# Antibody Fv variants against the transcriptional repressor RcnR

Target, RcnR from Enterobacteriaceae: MSHTIRDKQKLKARASKIQGQVVALKKMLDEPHECAAVLQQIAAIRGAVNGLMREVIKRSSDGTHRSPGG

Starting Fv: VH: QVQLQQSGPRLVRPSQTLSLTCAISGDSVSSSGVYWSWIRQSPSRGLEWLGRTLAGESDINDYAVSVKSRITVNPDTSRNQFTLQLNSVTPEDTALYYCARAMPNKLTAGDTIDYWGQGTLVTVSS VL: QSALTQPASVSGSPGQSITISCTGTSSDGDFSDGVSWYQQHPDKAPKVLLYEVSKRPSGVSSRFSGSKSGNTASLTISGLQAEDQADYHCSSDAGDELLVFGGGTKLTVL

A model of the two together, with the target as the first chain:
Amino acid sequence: MSHTIRDKQKLKARASKIQGQVVALKKMLDEPHECAAVLQQIAAIRGAVNGLMREVIKRSSDGTHRSPGG
Amino acid sequence: QVQLQQSGPRLVRPSQTLSLTCAISGDSVSSSGVYWSWIRQSPSRGLEWLGRTLAGESDINDYAVSVKSRITVNPDTSRNQFTLQLNSVTPEDTALYYCARAMPNKLTAGDTIDYWGQGTLVTVSS
Amino acid sequence: QSALTQPASVSGSPGQSITISCTGTSSDGDFSDGVSWYQQHPDKAPKVLLYEVSKRPSGVSSRFSGSKSGNTASLTISGLQAEDQADYHCSSDAGDELLVFGGGTKLTVL
């Protein structure tokens, strides 16, 4: 995984930010909503998850700066 | 309208635990889609976010890196309140403490603090 | 050091427009579009003015507007009034923290 505790904390922070976006999505679904707004929120969450995945892949390498697969 | 009323001691000795309570009216600590948060303010560090809890059906807590080893935020649904515990305090924990309601932003990360308590000045000294 | 930098003070005369900046230290991450602004009068708790850069909660005057370009967010107060004299704080998520605040800006209305 990562080489330092700092890398783990950054990954956890990204996960917590995704959690907040999911909490916001749940609130949207509890209220009258438009399908477009819900889909936009899901797309934002997907983008954040992709960003987290890229950071995990980057930190799985030997510490050299390698681009994740695109 | 949501109102947050704070209570707790104003003087705490070094190495002890600072405990504050925030009573909620006009909302429920269990409301979906909101976080209940603690923020402090001092002349030297300005406003500092300390942590948040998501009450209801799951225990979800997030804490600032600087205090995460010492802090606990707990909801209390029976009393419609939430608490702050900060262990092992030092004089650097002297600050004006606010409880707050936070709404997670919809499309971006982060929180918006839409209601603040009145503030409790806590002094840590011998 | 705060991850968000604000000027320590700004001043303006009644009726003028003023702008307060909030600049992220972007060496490791994005300055997000989750920027909020808070007004704090002396001996009072802060009050939200703007969130997500430019959105105004119900009850906040349209004299308050927000924008962001690159790593700098701005709060603009038009038609400056005496009661606007206060401290103004920006906030955002940053790095591995879920919420950080700028150092604050004291606005003086001359």
């Amino acid at each position: 995984m990562s080489h330092t505790i700092r890398d783990k904390q950054k990954l956890k922070a990204r996960a917590s930010k995704i959690q907040g976006q999911v909490v916001a999505l749940k609130k949207m679904l509890d209220e009258p909503h438009e399908c477009a707004a819900v889909l936009q929120q899901i797309a934002a969450i997907r983008g954040a998850v992709n960003g987290l995945m890229r950071e995990v892949i980057k930190r799985s390498s030997d510490g050299t700066h390698r681009s994740p697969g695109g | 309208q949501v109102q947050l009323q704070q209570s707790g001691p104003r003087l705490v000795r070094p190495s002890q635990t600072l405990s504050l309570t925030c009573a909620i009216s006009g909302d429920s600590v269990s409301s979906s889609g909101v976080y209940w948060s603690w923020i402090r303010q001092s002349p030297s560090r300005g406003l500092e976010w300390l942590g948040r809890t998501l009450a209801g059906e799951s225990d979800i807590n997030d804490y600032a890196v600087s205090v995460k080893s010492r802090i606990t935020v707990n909801p209390d649904t029976s009393r419609n309140q939430f608490t702050l515990q900060l262990n092992s305090v030092t004089p650097e924990d002297t600050a004006l403490y606010y409880c707050a309601r936070a709404m997670p932003n919809k499309l971006t990360a982060g929180d918006t603090i839409d209601y603040w308590g009145q503030g409790t000045l806590v002094t840590v000294s011998s | 050091q705060s991850a968000l930098t604000q000027p320590a003070s700004v001043s303006g005369s009644p009726g003028q427009s003023i702008t307060i900046s909030c600049t992220g230290t972007s060496s490791d991450g994005d300055f997000s579009d989750g920027v909020s602004w808070y007004q704090q009068h002396p001996d009072k708790a802060p009050k939200v003015l703007l969130y997500e850069v430019s959105k105004r909660p119900s009850g906040v005057s349209s004299r308050f507007s927000g924008s962001k370009s690159g790593n700098t967010a701005s709060l603009t107060i038009s038609g400056l009034q005496a009661e606007d004299q206060a401290d103004y704080h920006c906030s955002s998520d940053a790095g591995d923290e879920l919420l950080v605040f700028g150092g604050g800006t004291k606005l003086t209305v001359l």

The site is a largely helical surface of RcnR. In the starting design, light-chain CDR-L3 meets target Lys10, Ser16 and Lys17, while the heavy-chain loops cover target Ser16 to Asp30 and reach Gln40 and Gln41. Residues are numbered sequentially along each chain, not by an antibody numbering scheme.

All structures, and all gains, losses and neutral effects, are computed estimates rather than measurements. Each trial mutates the template, the best design so far, and is compared with it.

## Trial 1: heavy-chain G33E + light-chain D96W

Heavy-chain Gly33 grazes target Val23 and Lys27, and light-chain Asp96 rests against target Lys10. The variant is predicted to bind more weakly. It has no reliable pose, so the cause is unclear, although removing an acid beside a lysine may contribute.

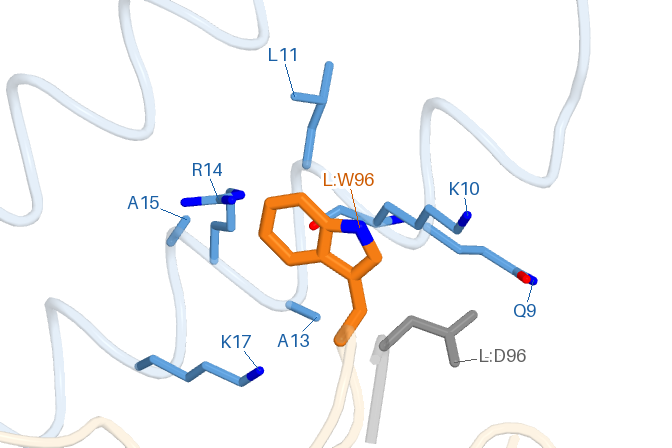
Light-chain D96W overlaid on the template's pose near target Lys10, with the old side chain gray, the new one orange and target residues blue. The close-ups each come from a single predicted structure, whose polar contacts are dashed; some don't hold up in repeat predictions, and the text doesn't count them.

## Trial 2: heavy-chain Y35D + N105L

Tyr35 in CDR-H1 hydrogen-bonds to target Gln19 and lies against Val23, while Asn105 in CDR-H3 brushes target Ala24. The pair is predicted to bind more weakly. No dependable pose emerges; losing the tyrosine's contacts is a plausible but unisolated cause.

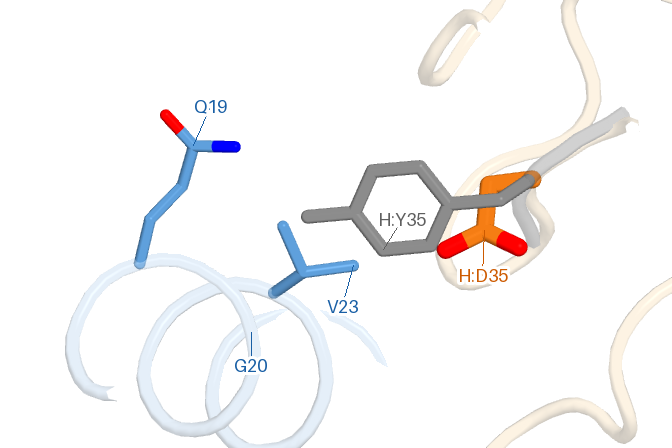
Heavy-chain Y35D overlaid on the template's pose beside target Gln19, Gly20 and Val23.

## Trial 3: light-chain G95E

Gly95 in CDR-L3 makes a backbone hydrogen bond to target Lys17. With glutamate here, the Fv is predicted to bind more tightly and becomes the template. Light-chain Glu95 packs against target Lys10 and forms a salt bridge with it, while the backbone of light-chain Ala94 now bonds to target Lys17. The loop probably benefits from adding a charge pair while keeping a backbone anchor.

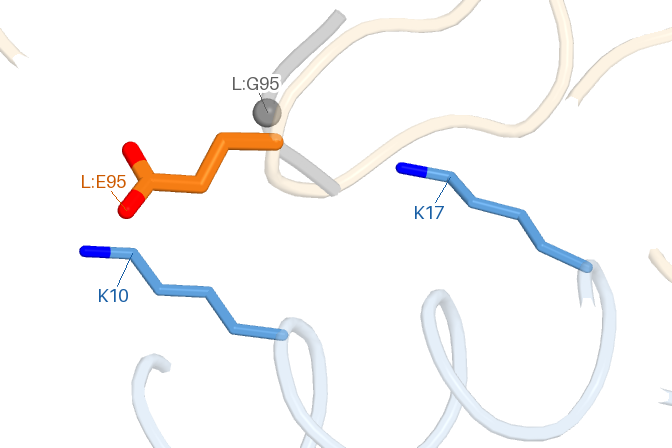
Light-chain G95E with target Lys10 and Lys17.

## Trial 4: heavy-chain I60A

Ile60 in CDR-H2 makes only marginal contact with target Gln19. Predicted binding is essentially unchanged, and the template stays. Alanine is equally peripheral. Heavy-chain Glu57 gains a salt bridge to target Lys26 as heavy-chain Asp62 loses its hydrogen bond to target Gln19, changes that may offset each other.

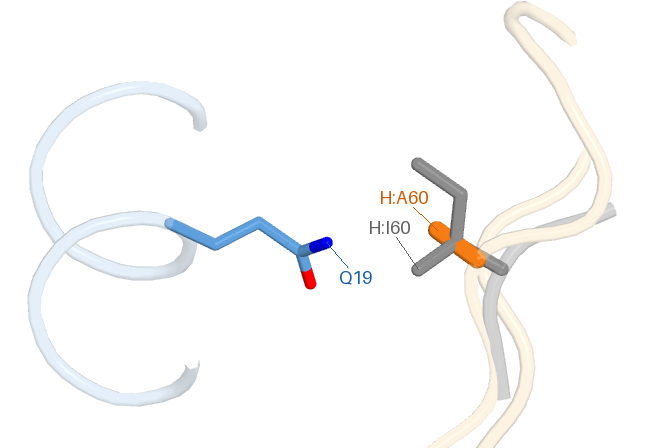
Heavy-chain I60A with target Gln19.

## Trial 5: heavy-chain R52N

Arg52 in CDR-H2 hydrogen-bonds to the backbone of target Ser16. The asparagine variant is predicted to bind much more weakly and cannot be placed with confidence. Its side chain is probably too short to reach that backbone.

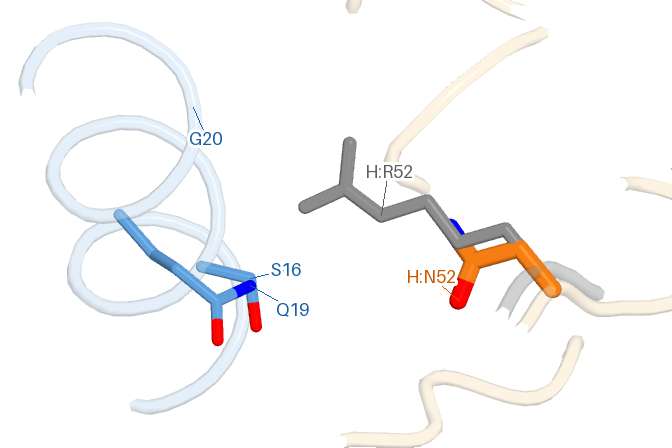
Heavy-chain R52N overlaid on the template's pose near target Ser16, Gln19 and Gly20.

## Trial 6: heavy-chain S32Y

Ser32 in CDR-H1 hydrogen-bonds to target Asp30. The variant is predicted to bind about as tightly as the template and is not retained. Tyrosine keeps the bond and adds packing against target Lys26 and Asp30, but the extra contact apparently brings little net benefit.

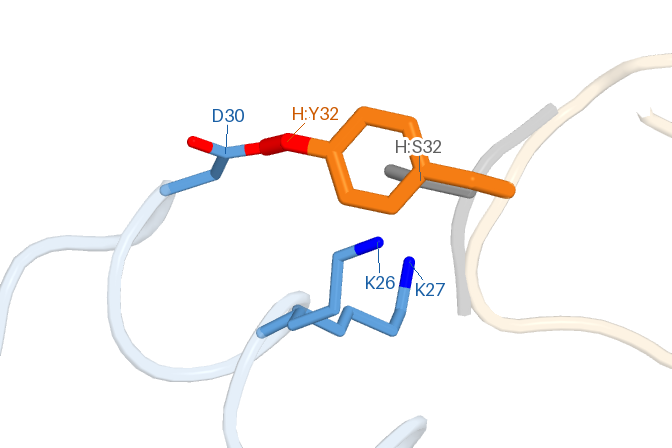
Heavy-chain S32Y with target Lys26, Lys27 and Asp30.

## Trial 7: heavy-chain G33Y + I60L

Heavy-chain Gly33 only skims target Val23 and Lys27, as heavy-chain Ile60 does target Gln19. This combination is predicted to bind more tightly, and both mutations enter the template.

The new tyrosine lies against target Lys26, Lys27 and Asp30 and hydrogen-bonds to Asp30; the leucine has no persistent target contact. Heavy-chain Tyr35 and Leu54 gain packing against target Gln19, while heavy-chain Asp62 loses its bond to that residue and heavy-chain Pro104 loses packing against target Ala24. Filling the space beside the former glycine may explain the gain, but neither mutation is tested alone.

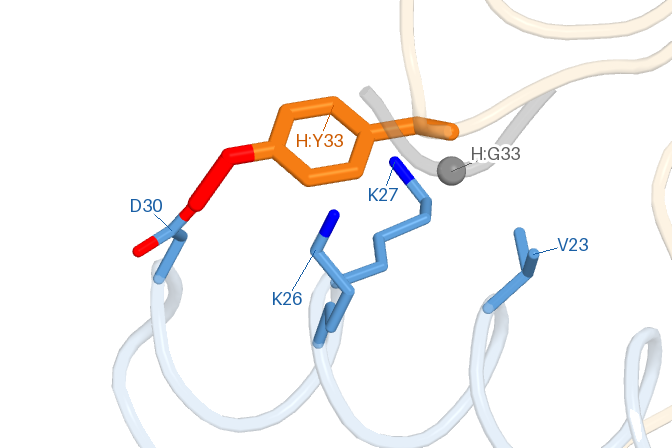
Heavy-chain G33Y with target Val23, Lys26, Lys27 and Asp30.

## Trial 8: light-chain L98T

Leu98 in CDR-L3 sits against target Ala13, Ser16 and Lys17. With threonine, the Fv is predicted to bind far more weakly. Its pose is uncertain, but a shorter, more polar side chain would likely cover this patch of helix poorly.

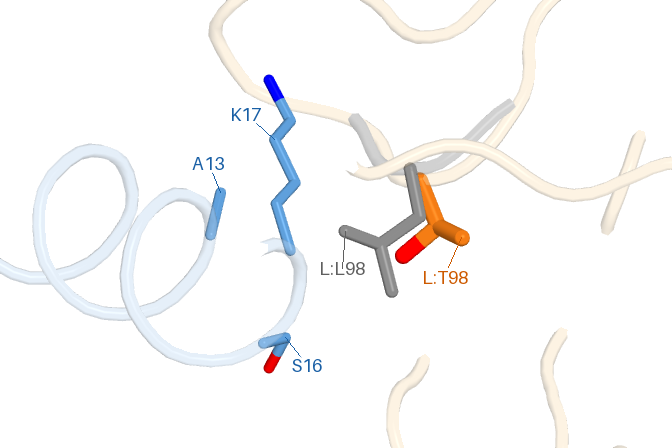
Light-chain L98T overlaid on the template's pose beside target Ala13, Ser16 and Lys17.

## Trial 9: heavy-chain Y33F + N105D

Heavy-chain Tyr33 contacts target Lys26 and Lys27 and hydrogen-bonds to Asp30, while heavy-chain Asn105 grazes target Gly20 and Ala24. The double mutant is predicted to bind much more weakly. Phenylalanine retains only target Lys27, and the new aspartate brushes target Ala24. The pose shifts, and heavy-chain Leu107 loses its backbone bond to target Gln21. The missing hydroxyl, the added charge or both could be responsible.

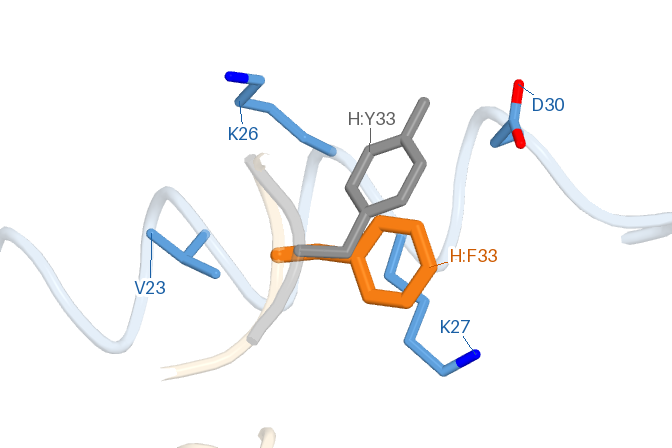
Heavy-chain Y33F with target Lys26, Lys27 and Asp30.

## Trial 10: heavy-chain Y35E + light-chain D96S

In this template, heavy-chain Tyr35 hydrogen-bonds to target Gln19 and packs against Gln19 and Gly20, and light-chain Asp96 forms a salt bridge with target Arg6. The variant is predicted to bind far more weakly. No reliable pose is available, but the mutations plausibly remove two separate points of attachment.

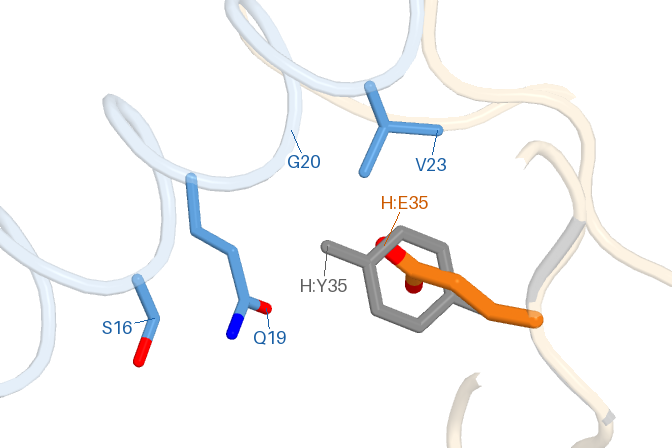
Heavy-chain Y35E overlaid on the template's pose near target Gln19 and Gly20.

## Trial 11: heavy-chain Y33I + Y35G

Heavy-chain Tyr33 covers target Lys26, Lys27 and Asp30, and heavy-chain Tyr35 covers target Gln19 and Gly20. Without both rings, the Fv is predicted to bind much more weakly, and its placement is unresolved. Glycine may leave a gap and loosen the loop, though its share of the loss is unknown.

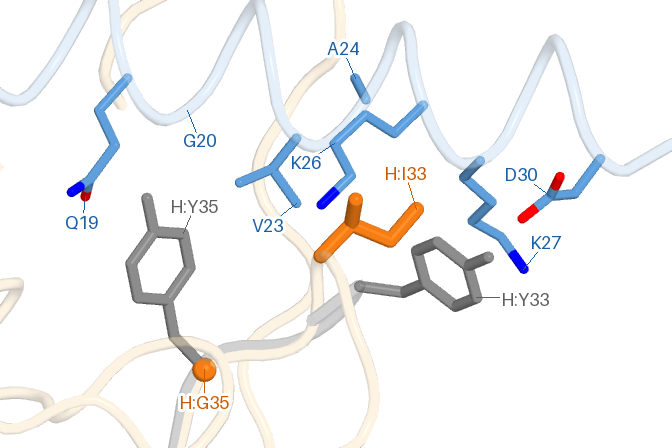
Heavy-chain Y33I + Y35G overlaid on the template's pose along target Gln19, Gly20, Lys26, Lys27 and Asp30.

## Trial 12: heavy-chain Y35R

This mutation alone replaces the tyrosine that contacts target Gln19 and Gly20. The variant is predicted to bind far more weakly, with no trustworthy pose. Arginine can donate hydrogen bonds, but its flexible, charged chain is probably a poor substitute for a ring against the helix.

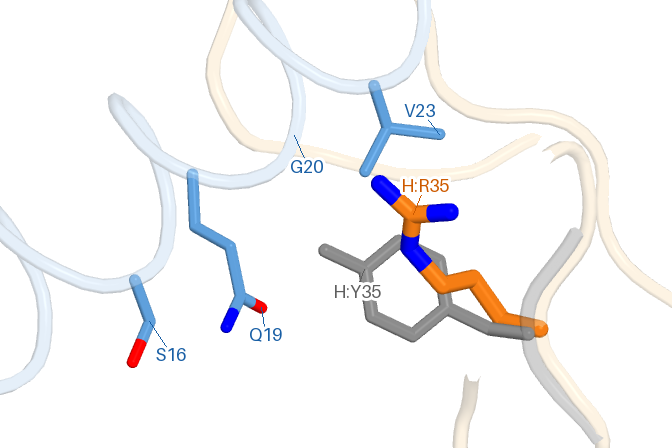
Heavy-chain Y35R overlaid on the template's pose beside target Gln19, Gly20 and Val23.

## Trial 13: heavy-chain Y35M

Methionine replaces the same tyrosine, the hydrogen-bond partner of target Gln19. The Fv is predicted to bind more weakly. The new side chain only grazes target Gly20 and Val23 and loses the bond, suggesting that hydrophobicity alone is insufficient here.

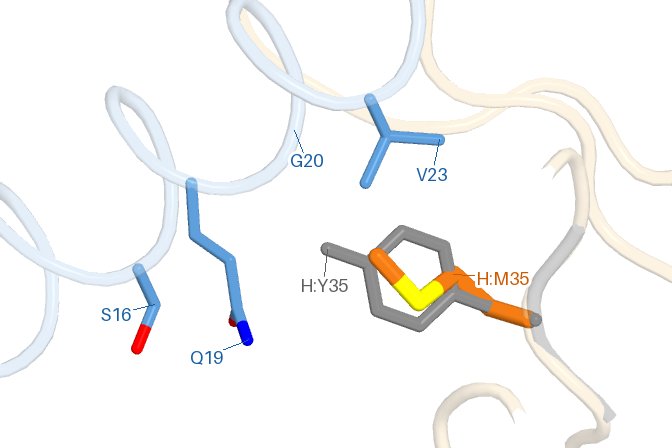
Heavy-chain Y35M with target Gln19, Gly20 and Val23.

## Trial 14: heavy-chain Y33D + light-chain D93W

Heavy-chain Tyr33 hydrogen-bonds to target Asp30 and contacts Lys26 and Lys27, while light-chain Asp93 forms a salt bridge with target Lys17. The resulting design is predicted to bind much more weakly. The new aspartate sits close to the like charge of target Asp30, and the tryptophan touches target Lys17 without pairing with its charge. Both electrostatic changes probably hurt, despite heavy-chain Pro104 regaining contact with target Ala24.

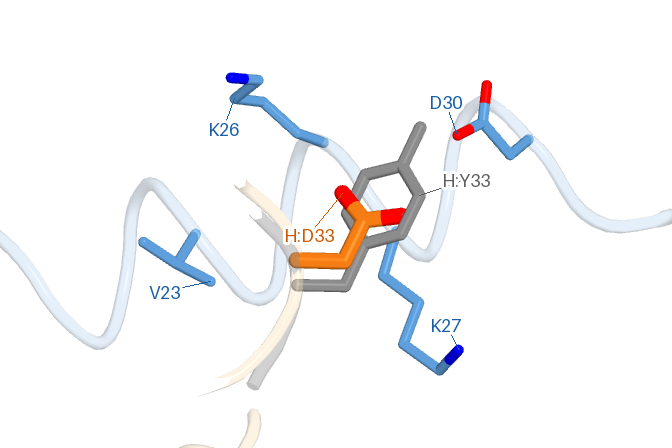
Heavy-chain Y33D with target Lys26, Lys27 and Asp30.

## Trial 15: heavy-chain Y35I + L54E

Heavy-chain Tyr35 meets target Gln19 and Gly20, and Leu54 in CDR-H2 rests on target Gln19 and Val23. This pair is predicted to bind far more weakly and yields no dependable pose. Losing the ring and placing a charge beside a nonpolar valine may both be costly.

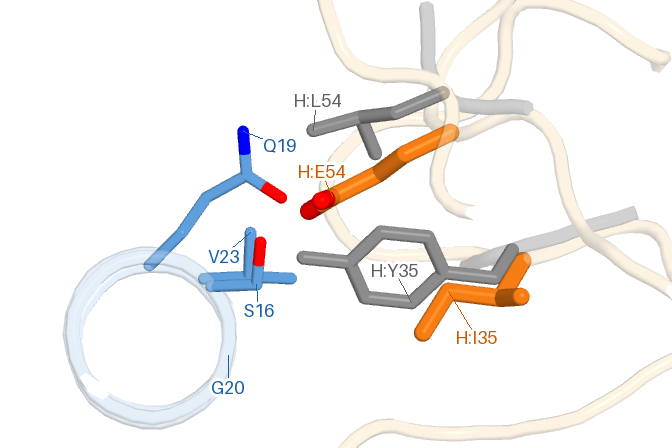
Heavy-chain Y35I + L54E overlaid on the template's pose near target Gln19, Gly20 and Val23.

## Trial 16: light-chain D93Q

Light-chain Asp93 both packs against target Lys17 and pairs with its charge. The glutamine variant is predicted to bind more weakly. Packing survives but the salt bridge does not, which points to the negative charge as the useful feature.

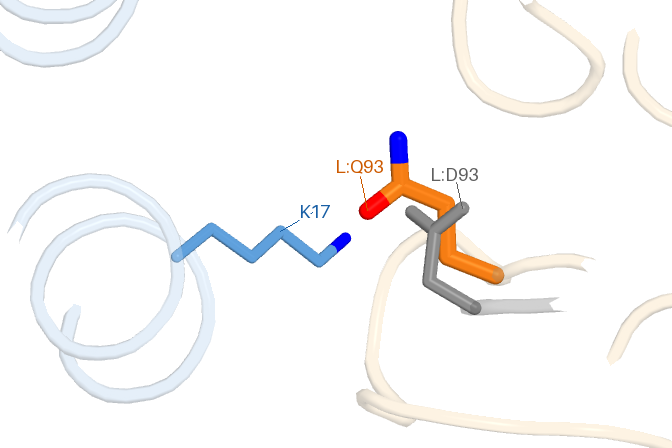
Light-chain D93Q with target Lys17.

## Trial 17: heavy-chain Y35W

Tryptophan replaces the tyrosine that bonds to target Gln19 and covers Gly20. The Fv is predicted to bind much more weakly. The larger ring only brushes target Gln19 and Val23, and heavy-chain Leu54 loses its packing against both. Heavy-chain Leu60 and Pro104 gain contact with target Gln19 and Ala24, respectively, but the added bulk appears to spoil the local fit.

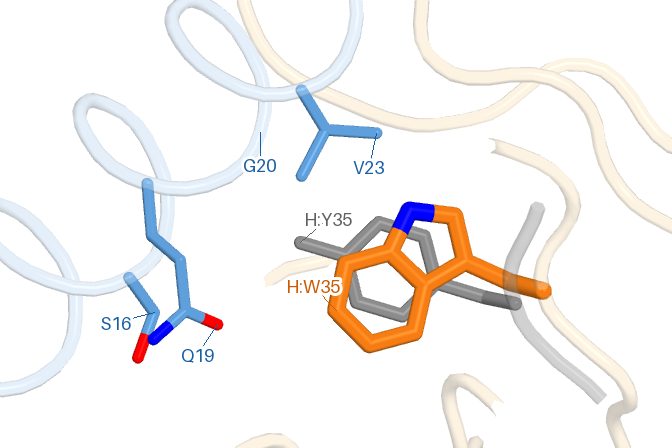
Heavy-chain Y35W with target Gln19, Gly20 and Val23.

## Trial 18: heavy-chain Y33T + A109G

Heavy-chain Tyr33 contacts target Lys26, Lys27 and Asp30, and Ala109 in CDR-H3 lies against target Lys17. The variant is predicted to bind more tightly and becomes the template.

Threonine keeps the packing against target Lys26 and Lys27 without the bond to Asp30, while glycine lightly touches target Ser16, Lys17, Gly20 and Gln21. Heavy-chain Pro104 and Lys106 gain packing against target Ala24 and Gln41, respectively, and heavy-chain Leu107 loses it at target Gln40 and Gln41. Removing a methyl group may let CDR-H3 settle better, although the two mutations are not separated.

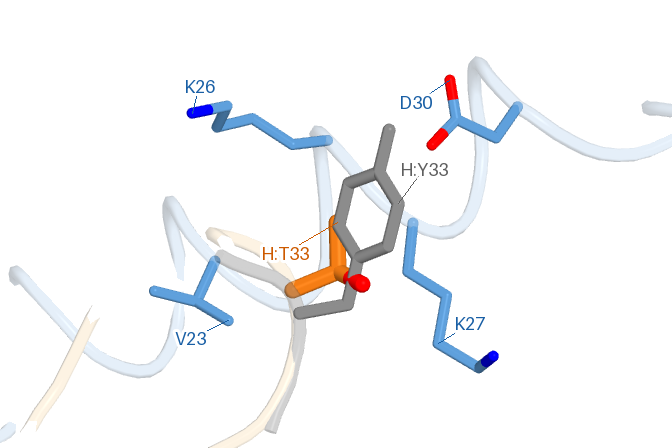
Heavy-chain Y33T with target Lys26, Lys27 and Asp30.

## Heavy-chain G33T + I60L + A109G with light-chain G95E

The best design overall carries these mutations and is predicted to bind much more tightly than the starting Fv, with a confidently modelled interface.

Final Fv: VH: QVQLQQSGPRLVRPSQTLSLTCAISGDSVSSSTVYWSWIRQSPSRGLEWLGRTLAGESDLNDYAVSVKSRITVNPDTSRNQFTLQLNSVTPEDTALYYCARAMPNKLTGGDTIDYWGQGTLVTVSS VL: QSALTQPASVSGSPGQSITISCTGTSSDGDFSDGVSWYQQHPDKAPKVLLYEVSKRPSGVSSRFSGSKSGNTASLTISGLQAEDQADYHCSSDAEDELLVFGGGTKLTVL

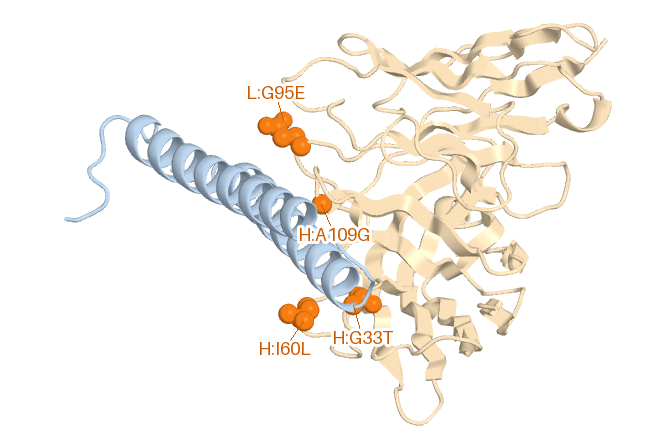
The final complex, with the target pale blue, the binder pale orange and side chains that differ from the start as orange spheres.

## What the predictions favor

At the basic end of the site, the predictions favor an acidic CDR-L3: light-chain Asp93, Glu95 and Asp96 pair with target Lys17, Lys10 and Arg6, respectively. Single mutations support the first two pairs.

At the center, they favor heavy-chain Tyr35, whose ring and hydroxyl suit target Gln19 and Gly20; the long hydrogen-bond donor heavy-chain Arg52, reaching the target Ser16 backbone; and nonpolar light-chain Leu98 against target Ser16 and Lys17. Heavy-chain Leu54 and Pro104 add packing around target Val23, and the CDR-H3 backbone bonds to target Gln21 and Gln41.

Heavy-chain positions 32 and 60 tolerate the changes tried. An uncharged side chain at heavy-chain position 33 that reaches target Lys26 and Lys27 appears useful, as does glycine at heavy-chain position 109, though both inferences rest on paired mutations.

The changes to avoid are replacing heavy-chain Tyr35, even with tryptophan, shortening heavy-chain Arg52 or light-chain Leu98, neutralizing light-chain Asp93 and, probably, placing an acid beside target Asp30.